# Replacing side chains in a minibinder for a DUF3887 protein

The starting design is a 64-residue minibinder for which modelling finds no reliable position on its target, a DUF3887 domain-containing protein from Alphaproteobacteria.

Target sequence: MKLTPLALTLLALPAASFALDMKAAEASVDADIKAKLTPSIIEAIKAQNTAHASLDAAGIKKLDDQWKSEVTSASKPLINKVLGNPVSTELKKIQQSSGGKYIEIFVTDNKGLNVGQTGLTSDYWQGDEAKFTKVFPTPGTHSEAPEFDESAQAFVGEVDGTILDAGKAIGTYTVKVNAE

Starting design: PPLYTDDQLTAMQFRAFKEWKAAIAEGSRSAQRAARIHLDQMRAIAREFDRNRVARGGKPKKRQ

All structures and changes in binding described here are computed, not measured. Each candidate is made from the best design so far and compared with it.

## Candidate 1: K59V

With K59V, predicted binding is about the same. Valine removes a positive charge from the binder's C-terminal loop, but neither version settles on the target, so there are no contacts to interpret. The starting design stays.

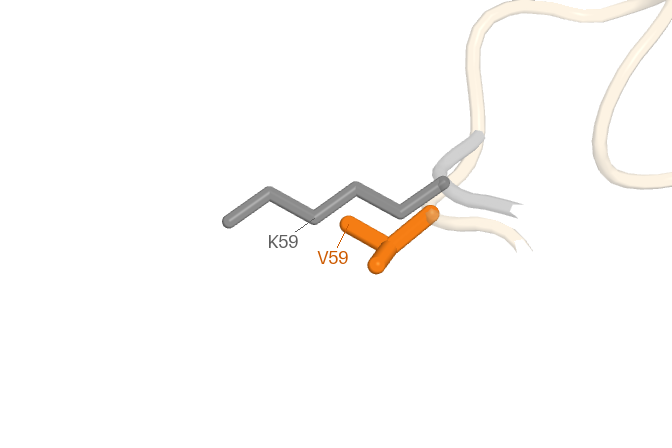
K59V, with the old binder laid onto the new pose and no target residue near enough to draw; close-ups show old side chains in gray, new ones in orange and target residues in blue. Only one of the repeated predictions is pictured each time, with dashes for its possible hydrogen bonds; the text follows the consensus of the predictions, so the two can differ.

## Candidate 2: T10S and Q64N

Together, T10S and Q64N are predicted to bind far better. The binder now takes a defined position. In its first helix, S10 rests against target P146 and hydrogen-bonds to that residue's backbone, while the terminal N64 only grazes target E104, D149 and S151. Serine keeps threonine's hydroxyl without the methyl group, which may ease a close approach, but this candidate cannot separate the replacements. Both are carried forward.

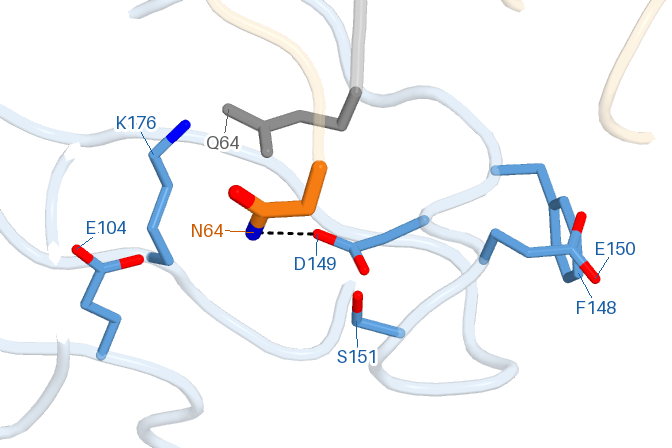
Q64N among target E104, D149, S151 and their neighbors.

## Candidate 3: F14R and K21R

The candidate carrying F14R and K21R is predicted to bind worse. In the first helix, F14 lay against target S17, F18, A19, F155 and E180. The binder now sits differently, with R14 keeping only F155 from that group and forming a salt bridge with target E147. Binder position 21 trades a faint contact with target Q153 for a salt bridge with target D21. The new charge pairs may not repay the lost aromatic packing, though either replacement could be responsible. Neither is kept.

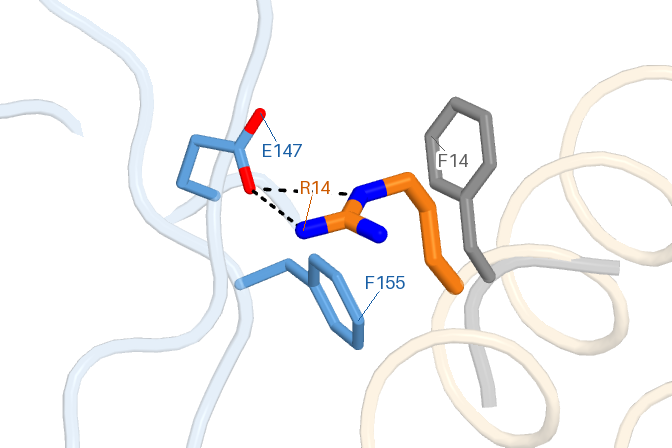
F14R beside target E147 and F155, with the old binder laid onto the new pose.

## Candidate 4: K59V

On this background, K59V is predicted to bind better. Where lysine touched target D128, valine lies against target E129 and A130. The binder moves, its P60 making a backbone hydrogen bond with target A130, and its K61 hydrogen-bonding through the backbone to target K131 and meeting target E144. The compact valine probably lets the loop lie closer, a benefit that may need an already docked binder. K59V is carried forward.

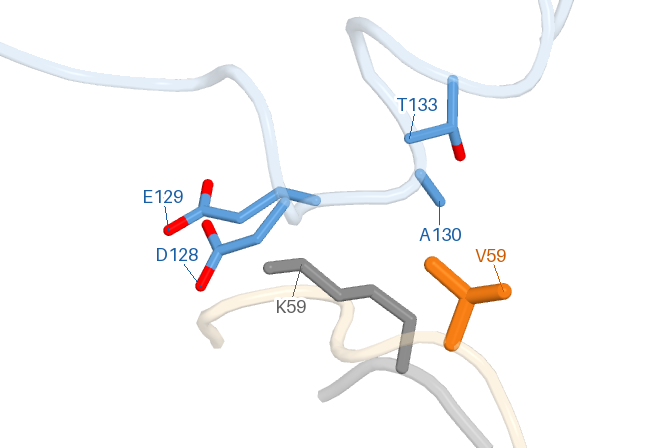
K59V near target D128, E129 and A130, with the old binder laid onto the new pose.

## Candidate 5: S30E

S30E makes little difference to predicted binding. Neither side chain at this site in the second helix holds a lasting contact with the target. A salt bridge appears elsewhere, between binder K21 and target E180, without a clear gain. Serine stays.

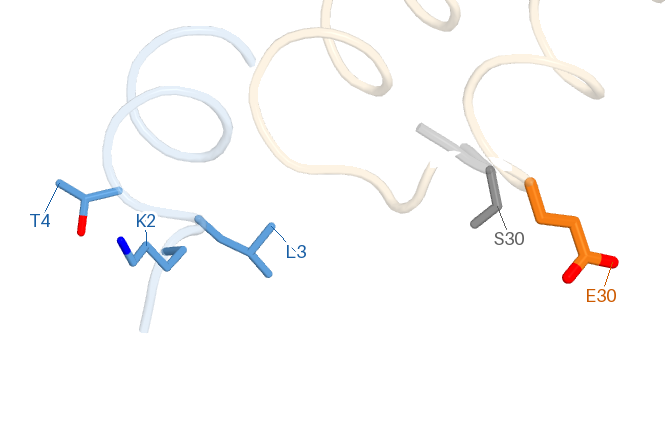
S30E with target K2, L3 and T4.

## Candidate 6: S10Y and A22M

With S10Y and A22M, the design is predicted to bind far worse, and it no longer docks reliably. Binder S10 sat against target A145 and P146, hydrogen-bonded to the P146 backbone, whereas A22, in the same helix, was clear of the target. A tyrosine too bulky for the serine's place is a plausible cause, although methionine may contribute. Both are dropped.

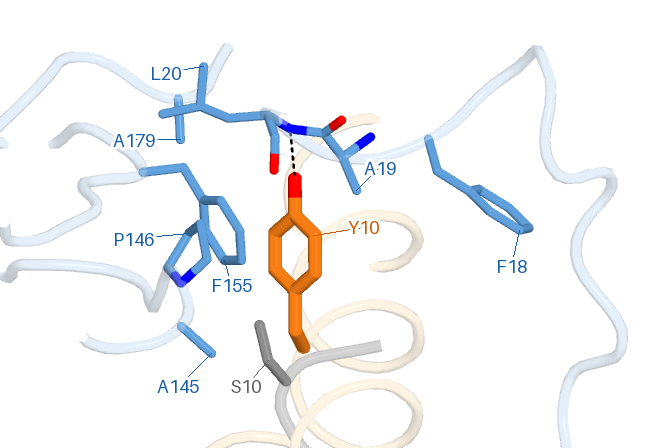
S10Y amid target A145, P146, F155 and nearby residues.

## Candidate 7: F49L

F49L is predicted to bind better. Phenylalanine in the second helix made no persistent target contact, but leucine leans against target E147. As the binder resettles, its Q13, F14 and W20 gain packing with target F148, E180 and Q153, respectively. Binder D6 also leaves the like-charged target E144, while packing of binder S10 with target P146 and of binder F14 with target S17 lapses. The smaller side chain seems to allow better overall seating, and it is carried forward.

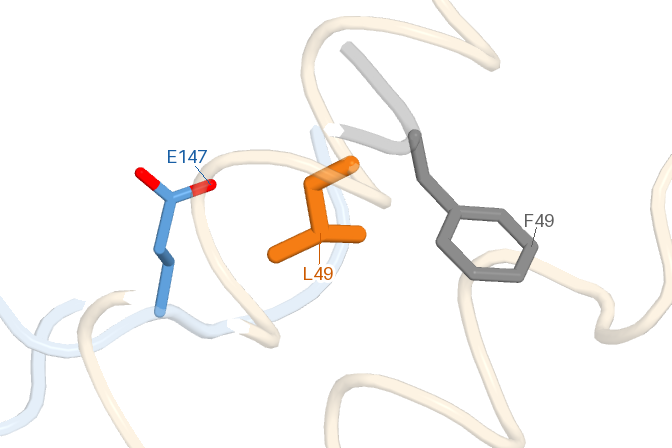
F49L next to target E147, with the old binder laid onto the new pose.

## Candidate 8: N64Q

Restoring glutamine through N64Q leaves predicted binding essentially unchanged. The binder's last residue simply moves from target S122 to S151. This tolerance hints that T10S mattered more in the earlier pair, although the background has since changed. N64 stays.

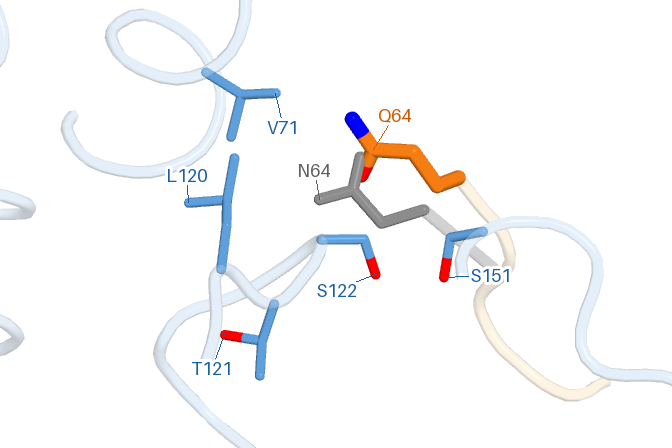
N64Q with target S122, S151 and surrounding residues.

## Candidate 9: R53F

The R53F candidate is predicted to bind worse. From the second helix, arginine formed salt bridges with target E144 and E147. Phenylalanine cannot pair with these acids and touches target A130 instead. The binder's loop suffers too: V59 leaves target E129, and K61 and K62 lose salt bridges with target E158 and D128, respectively. Arginine appears to anchor this region and is retained.

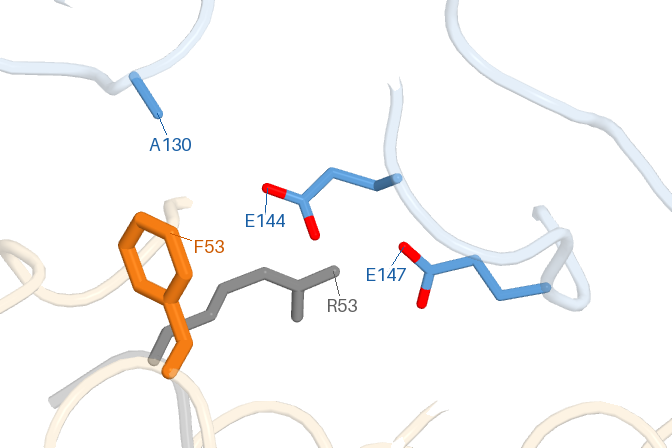
R53F near target A130, E144 and E147.

## Candidate 10: A11E

Predicted binding holds level with A11E. Alanine in the first helix just brushed target F18, while glutamate reaches target A16 and hydrogen-bonds to target S17. The cost of drawing a charged group out of water may cancel the gain. Alanine stays.

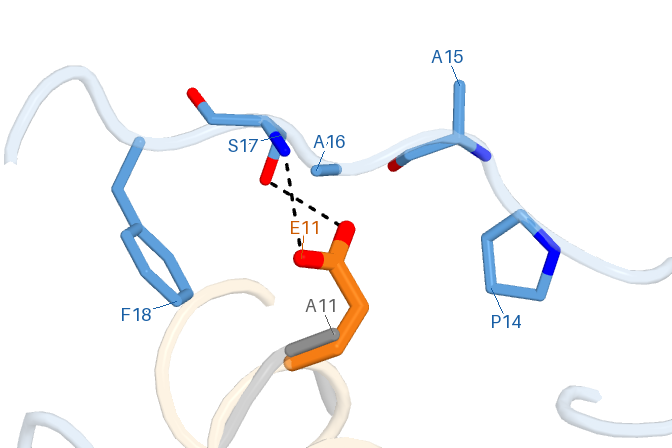
A11E alongside target A16, S17 and F18.

## Candidate 11: R15F

R15F is predicted to bind about as well as the best design so far. This first-helix position exchanges target L10 for target L13, while binder N64 gains a hydrogen bond to the backbone of target S122 and contact with S151. Either a ring or arginine's long hydrocarbon stem can apparently serve beside these leucines. R15 is retained.

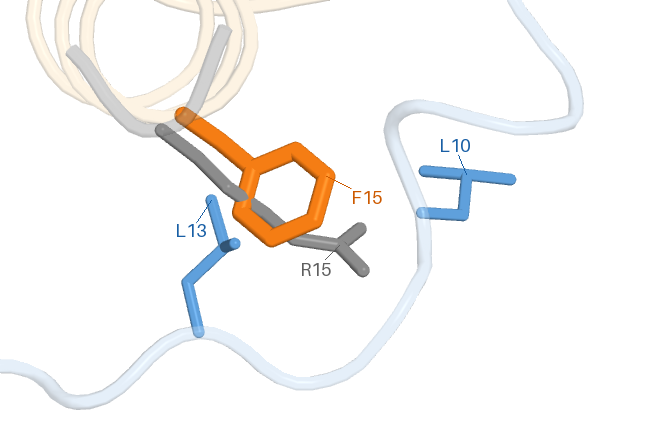
R15F with target L10 and L13.

## Candidate 12: R47Q

No clear change in predicted binding follows R47Q. The second-helix arginine only skimmed target M1, so little is lost when glutamine fails to reach it. Binder N64 again hydrogen-bonds to the backbone of target S122, without evident benefit. The replacement is set aside.

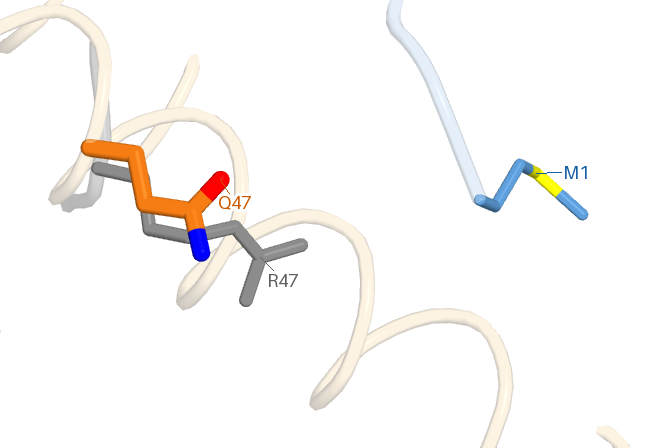
R47Q near target M1.

## Candidate 13: D6F and Q13T

Combined, D6F and Q13T are predicted to bind far worse, leaving no dependable docking position. Both lie in the first helix. D6 hardly met target A145, but Q13 hydrogen-bonded to the backbone of target F148 and nestled against F148 and F155. Threonine is probably too short for that role, though the new ring at binder position 6 could also interfere. Neither is kept.

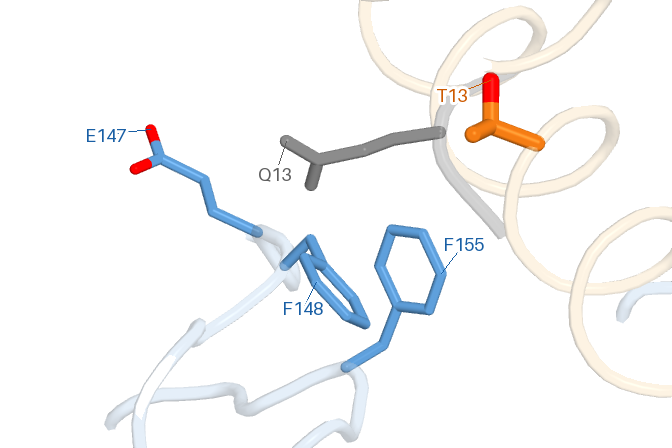
Q13T beside target E147, F148 and F155.

## Candidate 14: F14Y

F14Y is predicted to bind neither better nor worse. Tyrosine preserves contact with target F155 and E180 but loses target F18, and binder N64 gains hydrogen bonding to target S122. Set beside the candidate containing F14R, this suggests that an aromatic ring suits the site, with or without a hydroxyl. F14 stays.

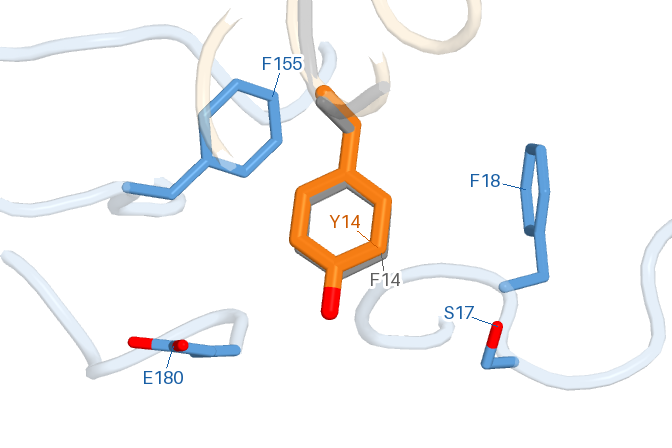
F14Y among target S17, F18, F155 and E180.

## Candidate 15: L39Y

With L39Y, predicted binding is much as before. Leucine in the second helix lightly touched target F148 and E150. Tyrosine presses against both and hydrogen-bonds to target E150 and Q153, but binder W20 loses its hold on target F148 and Q153. One aromatic residue seems to take over from another, and leucine is retained.

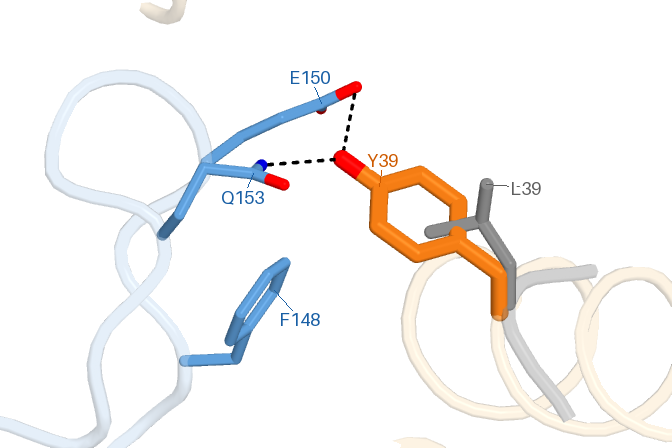
L39Y with target F148, E150 and Q153.

## Candidate 16: L49Y and R63Q

The pairing of L49Y and R63Q is predicted to bind far worse. Both original residues engaged target E147, L49 by packing and the loop's R63 by a salt bridge. Y49 holds no target contact, like the earlier phenylalanine, and Q63 only grazes target S122. The binder slides, returning its D6 to the like-charged target E144 and undoing packing by its Q13, W20 and K21. Releasing E147 probably matters, but the blame cannot be divided. Both are dropped.

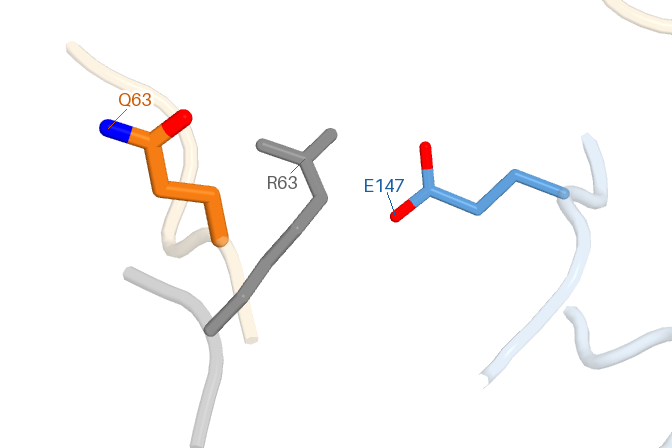
R63Q near target E147.

## Candidate 17: R15V and F17N

R15V with F17N is predicted to bind far worse. In the first helix, V15 falls short of target L10, which arginine touched. Binder F17 lay against target F148, A154, F155 and E180, whereas asparagine keeps only F148 and a hydrogen bond to E180. Binder F14 and K21 also lose packing with target E180, as does W20 with target Q153. Losing the central ring is the likelier cause, though it is not tested alone. Neither replacement is kept.

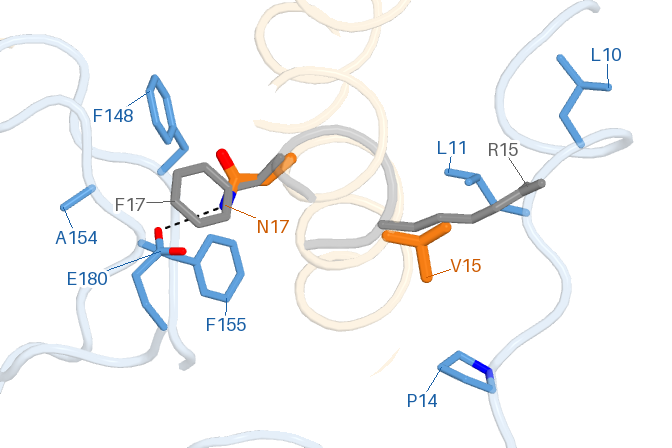
F17N and R15V with target L10, F148, A154, F155, E180 and neighbors.

## The final design

Candidate 7, carrying T10S, F49L, K59V and Q64N, is the best overall. It is predicted to bind far better than the starting design, with a confidently modelled interface.

Final design: PPLYTDDQLSAMQFRAFKEWKAAIAEGSRSAQRAARIHLDQMRAIARELDRNRVARGGVPKKRN

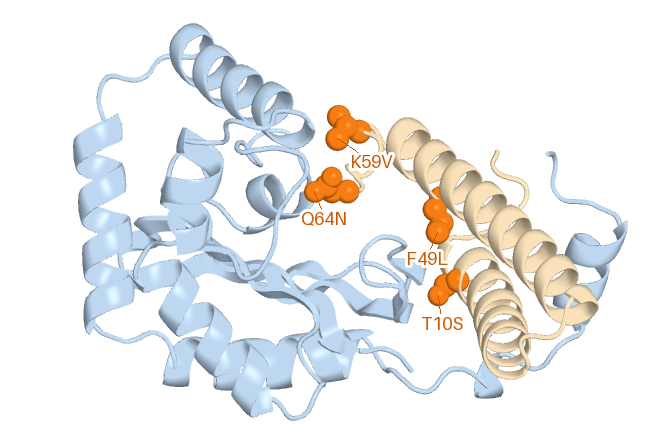
The final complex, with the target in pale blue, the binder in pale orange and side chains that differ from the start as orange spheres.

## What this target wants from a binder

The predictions favor aromatic packing against the target's strand residues F148 and F155, supplied by binder F14 and F17, with W20 beside target F148 and Q153. Tyrosine also serves at binder position 14. Nearby, they favor a small serine at binder position 10 and a longer glutamine at 13, which hydrogen-bond to the backbone of target P146 and F148, respectively. Binder Y4, M12 and R15 add contact with the target's hydrophobic N-terminal segment.

The target's acidic patch appears to want positive charge. Binder R53 pairs with target E144 and E147, R63 with E147, K61 with E144 and E158, and K62 with D123, D128 and E129. Among these charges, the predictions prefer modest hydrophobic side chains: leucine at binder position 49 and valine at 59.

The clearest thing to avoid is trading binder R53 for an aromatic ring. Evidence from paired replacements also argues against bulk at binder position 10, shortening Q13, losing the ring at 14 or 17, and removing the charge at 63. Extra contacts at binder positions 11 and 39 bring no predicted gain.